# Side-chain changes in a minibinder against an Aha1-like domain

The site on this target posed a problem of mixed chemistry: a binder had to cover nonpolar strand residues while accommodating an adjoining glycine-containing loop, whose polar groups lie mostly in its backbone. The target was the Activator of Hsp90 ATPase homologue 1/2-like C-terminal domain-containing protein from *Elstera cyanobacteriorum*.

Target sequence: MRWKTISIGVTDMTAALPLGTFARAGDFVDVQFDRFYSHPIDKVWRALTDPERLADWMGVSTVEAVVGGKIAMMIGSPGAMQGEILTWDAPNVLEFTWRNPTSPEAIVRYALTAEGAGTRMIFTHTHMPYTSSARMMPGWHWFFDRLGAALTGDAAAGLTYEALQDQYVATYELSGVRLGHCDA

The 66-residue minibinder met it with two helices and their connecting loop.

Starting design: MSLKEKLLKLFKKFLLKEGKEKEPYPYFGMSEEEILEDSKYALEGMGISEEEARKIIKEAFEEVSQ

Every structure and binding outcome described here came from computation rather than experiment. Each mutant was made from, and compared with, the working design, meaning the best design up to that point.

## Helix 2 and the connecting loop

Changing glutamate 23 to arginine and alanine 42 to phenylalanine was computed to be highly unfavorable. The mutant could not be placed reliably on the target. In the starting design, Glu23 lay against target Trp142, and Ala42 against target Met74 and Ala80, where a phenyl ring may not have had room.

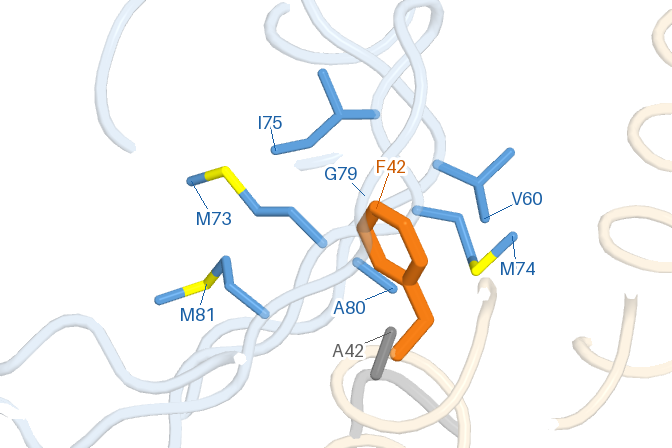
Alanine 42 to phenylalanine, overlaid on the earlier pose, with the old side chain gray, the new one orange and target residues, including Met74 and Ala80, blue. Only one of the repeated predictions is pictured each time, with dashes for its possible hydrogen bonds; some don't hold up in repeat predictions, and the text doesn't count them.

A mutant with leucine 10 to valine, aspartate 38 to histidine and tyrosine 41 to leucine was predicted to bind better and became the working design. His38 rested against target Pro78, while Leu41 kept the backbone hydrogen bond to target Gln82. Binder Tyr27 and Met30 gained contacts with target Ser77 and Pro78, respectively. Better coverage of this target loop may have outweighed the looser fit of Val10 in helix 1.

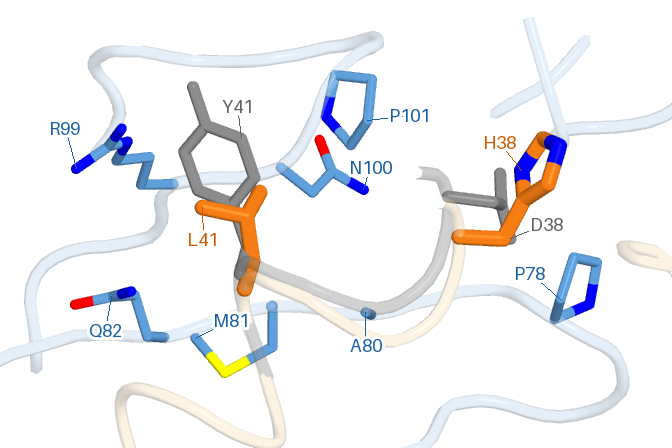
Tyrosine 41 to leucine and aspartate 38 to histidine, with target Pro78, Gln82 and Arg99.

Proline 26 to serine with glycine 45 to leucine was expected to hurt greatly. Leu45 reached target Lys70 and Ala72, but binder Leu41 lost its hydrogen bond to target Gln82, and position 26 left target His181. The added bulk may have displaced helix 2, or losing proline may have loosened the binder loop.

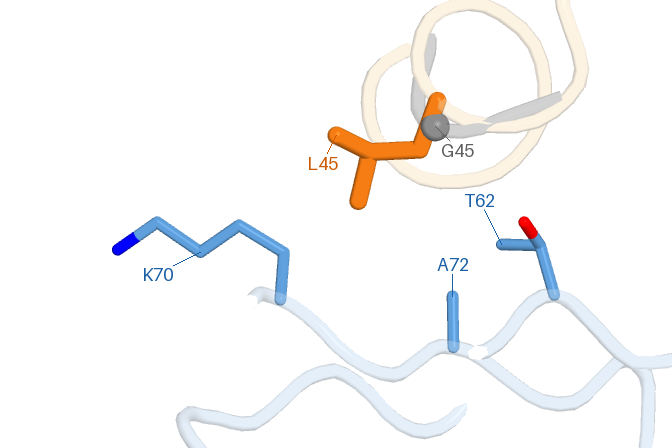
Glycine 45 to leucine near target Thr62, Lys70 and Ala72, with the old binder overlaid on the new pose.

Combining glycine 45 to alanine with methionine 46 to leucine gave a mutant predicted to bind far worse. No dependable complex emerged. Met46 had spanned the target strands from Val60 and Thr62 to Ala72 and Met73, a fit that shorter, branched leucine might not reproduce.

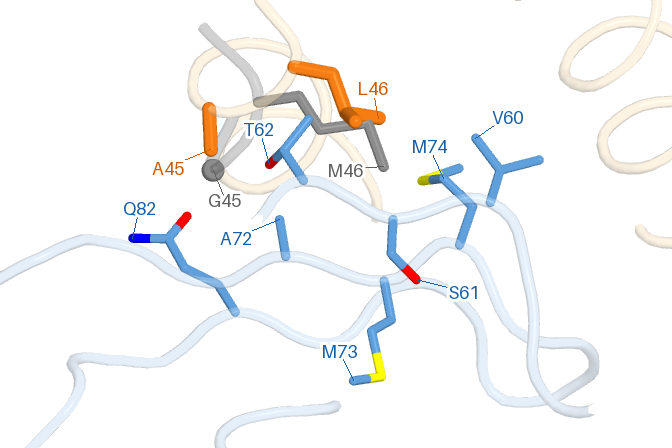
Methionine 46 to leucine and glycine 45 to alanine, with target Thr62, Ala72 and Met73.

With leucine 16 to lysine, tyrosine 25 to asparagine and alanine 42 to serine, the design was expected to be a weaker binder. Position 16 made no lasting target contact in either form. Asn25 gave up tyrosine's broad packing and its backbone hydrogen bond with target Ser77, while the more polar Ser42 lost target Met74. Either loss could have contributed.

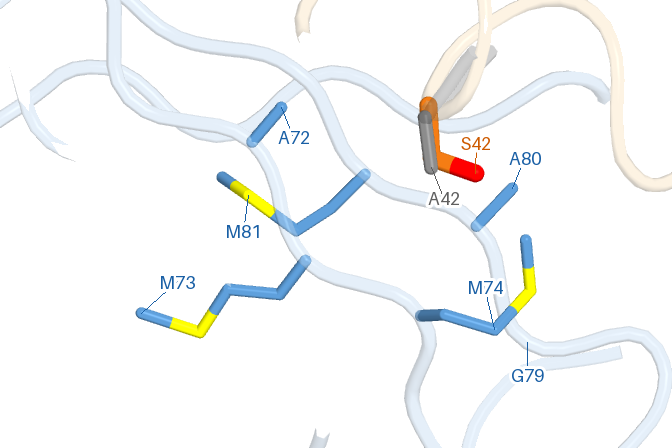
Alanine 42 to serine beside target Met74 and Ala80.

## Helix 1, the loop and the end of helix 2

Phenylalanine 11 to glutamine, glutamate 23 to aspartate and proline 26 to aspartate were together computed to be strongly unfavorable. Asp23 still met target Trp142, but Asp26 only grazed the target. Binder Phe14, Glu44 and Met46 also lost contacts, suggesting a disturbance that spread to both helices.

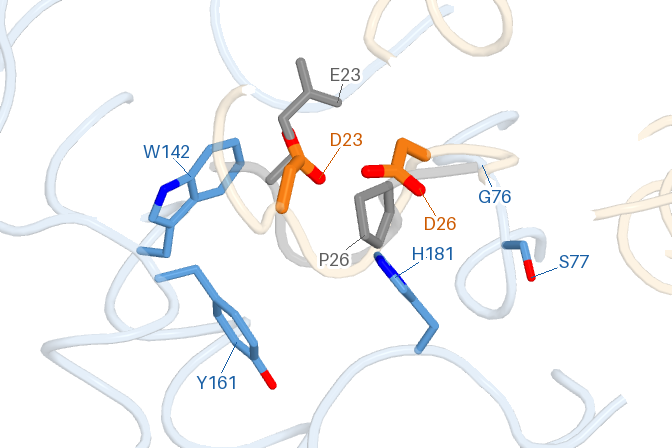
Glutamate 23 and proline 26, each changed to aspartate, with target Ser77, Trp142 and His181.

The mutant carrying phenylalanine 14 to tyrosine and glutamate 44 to lysine was predicted to bind worse. Tyr14 retained target Met74 but lost Ser77 and Pro78. Lys44 lost the hydrogen bond to target Gln82, plausibly because its ammonium group cannot replace a carboxylate as an acceptor.

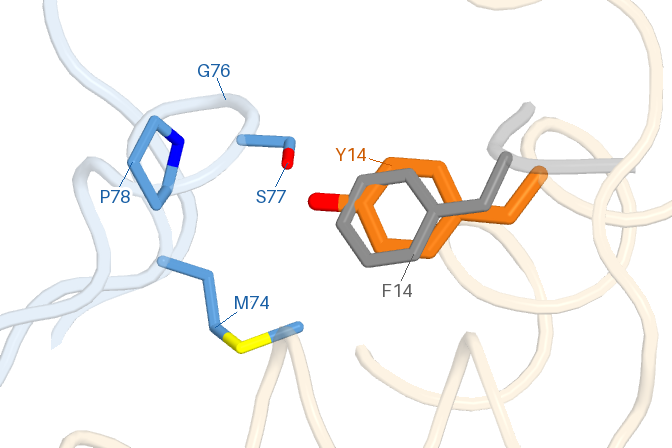
Phenylalanine 14 to tyrosine near target Met74, Ser77 and Pro78.

Mutating phenylalanine 11 to lysine and proline 24 to tyrosine was expected to hurt severely. The binder's placement became uncertain. Pro24 had nestled among target Trp142, Phe143 and Tyr161, aromatic residues that probably suited its compact, rigid ring. Lys11 also introduced a charge near nonpolar target Met74.

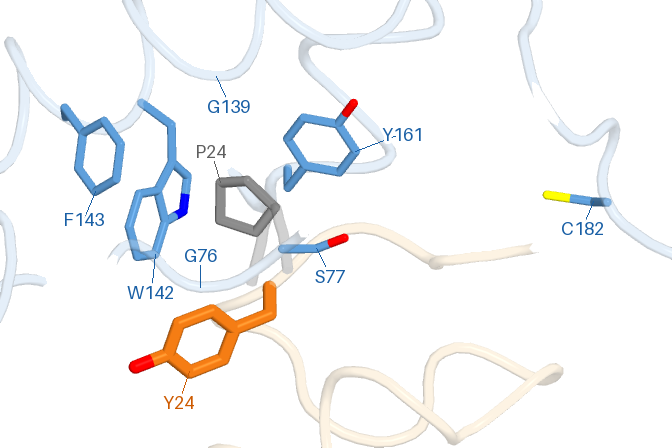
Proline 24 to tyrosine among target Trp142, Phe143 and Tyr161.

Glutamate 23 to glutamine, paired with methionine 46 to leucine, was expected to give a much weaker binder. No bound arrangement could be trusted. Leu46 had now appeared in two such mutants, pointing toward a need for methionine's flexible chain, although Gln23 could also have disturbed contacts with target Trp142 and His181.

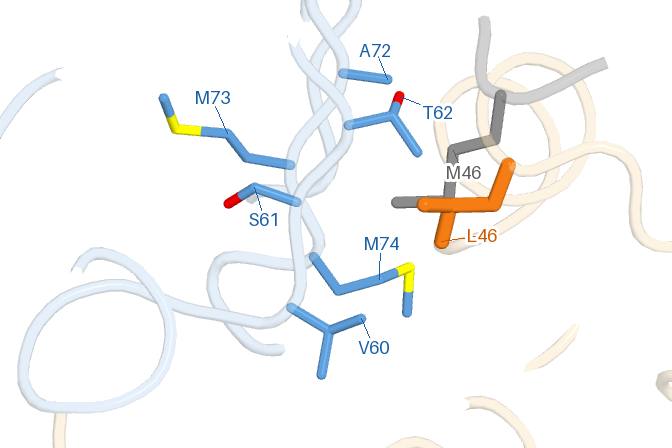
Methionine 46 to leucine, with target Val60, Thr62, Ala72 and Met73.

Valine 10 to phenylalanine, lysine 22 to asparagine and glycine 45 to valine were jointly computed to be favorable, and all were carried forward. The binder shifted on the target. Phe10 covered target Val60, Met74 and Ile75, Val45 met target Lys70, Ala72 and Gln82, and Asn22 made backbone hydrogen bonds with target Trp142 and Tyr161. Greater nonpolar burial on the strands may have offset lost contacts with target Ser77 and Pro78, but no mutation could be credited alone.

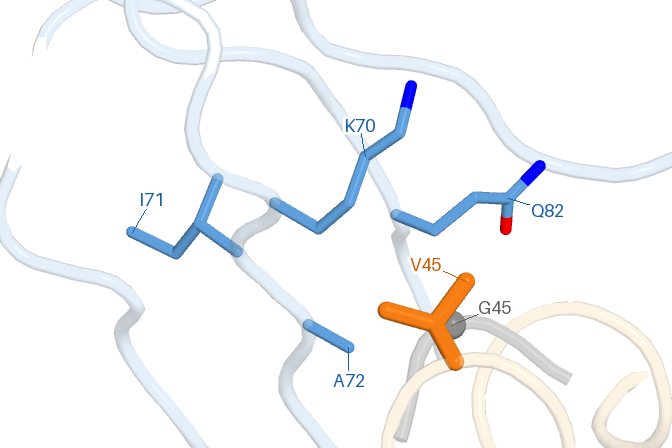
Glycine 45 to valine beside target Lys70, Ala72 and Gln82.

## The facing loops and helix 1

Changing tyrosine 25 to asparagine and proline 26 to isoleucine was expected to help, and this mutant became the working design. Ile26 formed a backbone hydrogen bond with target Gly76 and lay along Ser77 to Gly79, while binder Tyr27 bonded to the backbone of target Ile75. Unlike proline, isoleucine has a backbone NH, which may have enabled the pairing. Asn25 had earlier appeared in an unfavorable mutant, but since the shift Tyr25 had only skimmed the target, so its removal probably cost little.

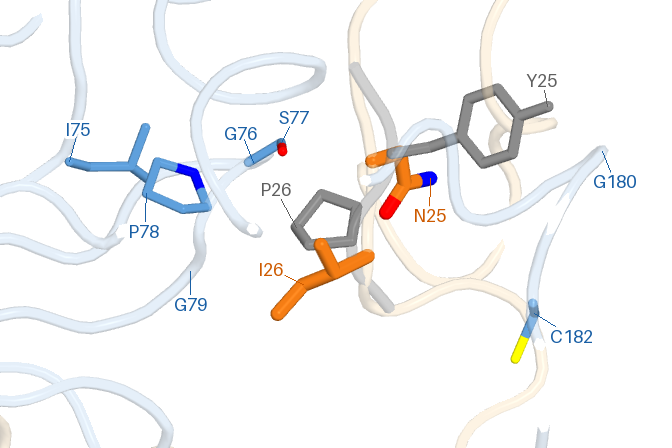
Proline 26 to isoleucine and tyrosine 25 to asparagine, along target Ile75 to Gly79.

Leucine 3 to isoleucine, leucine 7 to valine and tyrosine 27 to tryptophan left predicted binding about the same and were not adopted. Ile3 preserved the contact with target Thr62. The smaller Val7 withdrew from target Met74, while Trp27 reached it and kept a hydrogen bond to the backbone of target Ile75. These changes may have balanced out.

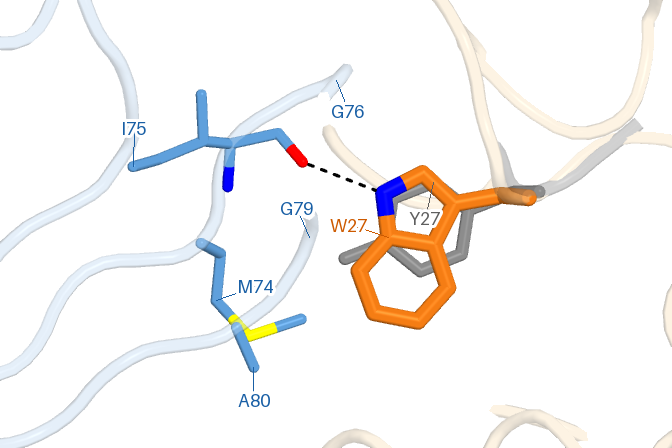
Tyrosine 27 to tryptophan, with target Met74, Ile75, Gly76 and Gly79.

A mutant with phenylalanine 10 to asparagine, glutamate 23 to methionine and asparagine 25 to glutamine was predicted to bind far worse. The binder moved, Asn10 lost target Met74 and Ile75, and Met23 only brushed target Trp142. Replacing a ring with a small polar amide probably left the nonpolar patch poorly covered.

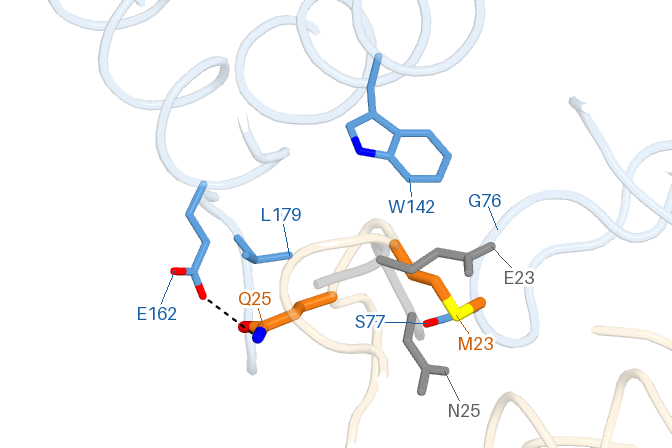
Asparagine 25 to glutamine and glutamate 23 to methionine, with target Ser77 and Trp142.

## The helix 2 face and the interface rim

Serine 39 to tryptophan, alanine 42 to phenylalanine and valine 45 to tyrosine were computed to be very unfavorable in combination. The model gave no credible complex. The original small side chains had sat close to target Ala72, Met74 and Gln82, so three aromatic replacements probably overcrowded this face.

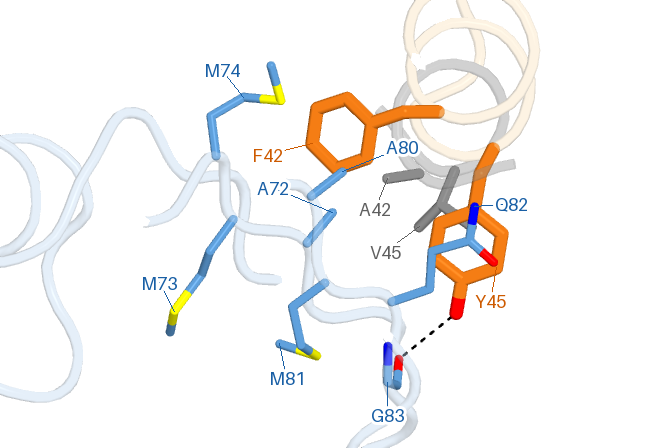
Valine 45 to tyrosine and alanine 42 to phenylalanine, with target Ala72, Met74 and Gln82.

With glutamate 21 to aspartate, leucine 43 to asparagine and methionine 46 to serine, the design was expected to be a far weaker binder. Its position on the target was unresolved. Leu43 and Met46 had both covered target Met74, and polar replacements likely sacrificed that hydrophobic contact. Asp21 retained the negative charge that had lain near target Glu162.

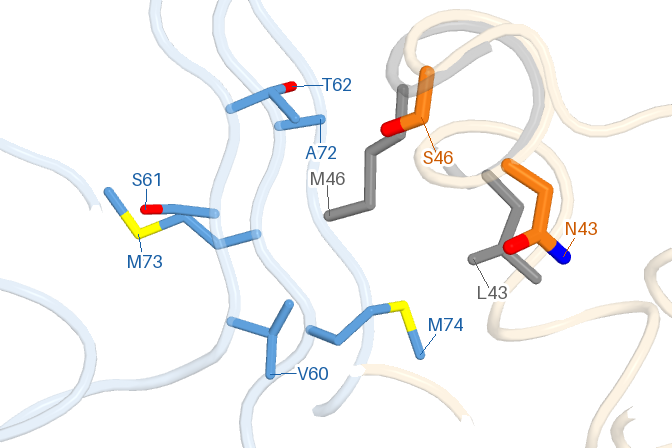
Methionine 46 to serine and leucine 43 to asparagine, overlaid on the earlier pose near target Thr62, Ala72 and Met74.

Glutamate 21 to lysine with histidine 38 to aspartate was computed to be roughly neutral, leaving the working design unchanged. Lys21 removed the like-charge pairing with target Glu162 but found no stable partner. Asp38 kept a hydrogen bond to the backbone of target Ala80 while losing histidine's packing, which may have cancelled any electrostatic relief.

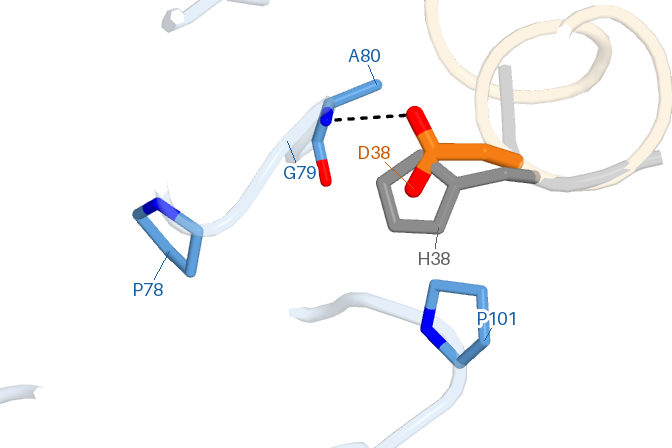
Histidine 38 to aspartate beside target Gly79, Ala80 and Pro101.

## The whole interface

The best design overall was predicted to bind far better than the start, with a confidently modelled interface. It carried leucine 10 to phenylalanine, lysine 22 to asparagine, tyrosine 25 to asparagine, proline 26 to isoleucine, aspartate 38 to histidine, tyrosine 41 to leucine and glycine 45 to valine.

Final design: MSLKEKLLKFFKKFLLKEGKENEPNIYFGMSEEEILEHSKLALEVMGISEEEARKIIKEAFEEVSQ

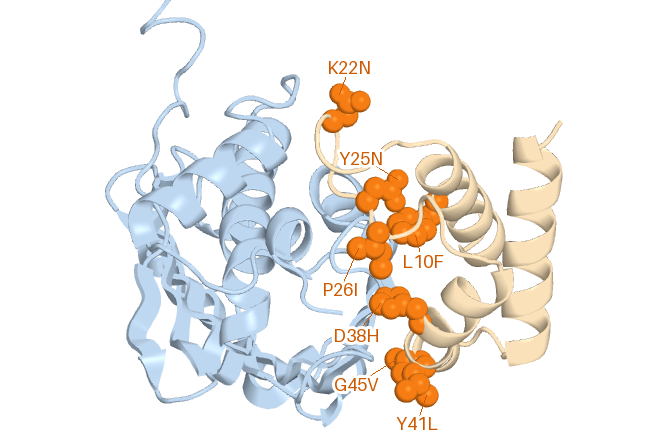
The final complex, with the target pale blue, the binder pale orange and side chains that differ from the start as orange spheres.

Because mutations always came in groups, preferences at single positions remained inferences. The predictions favored nonpolar cover over target Val60, Ala72 and Met74, supplied by binder Leu7, an aromatic Phe10, Leu43 and a flexible Met46. On helix 2 they favored a small Ala42, a hydrogen-bonding side chain at position 38 and valine at position 45, where alanine, leucine and tyrosine appeared only in unfavorable mutants. In the binder loop, they favored Pro24 against target Trp142 and Tyr161, Ile26 pairing its backbone with target Gly76, and an aromatic hydrogen-bond donor at position 27.

The predictions disfavored mutants that crowded helix 2 with aromatic rings, replaced binder Pro24 or Met46, or put polar side chains at binder positions 10, 11, 42 or 43. Overall, they favored snug hydrophobic packing on the target's strands, together with hydrogen bonds to the backbone of its adjoining loop.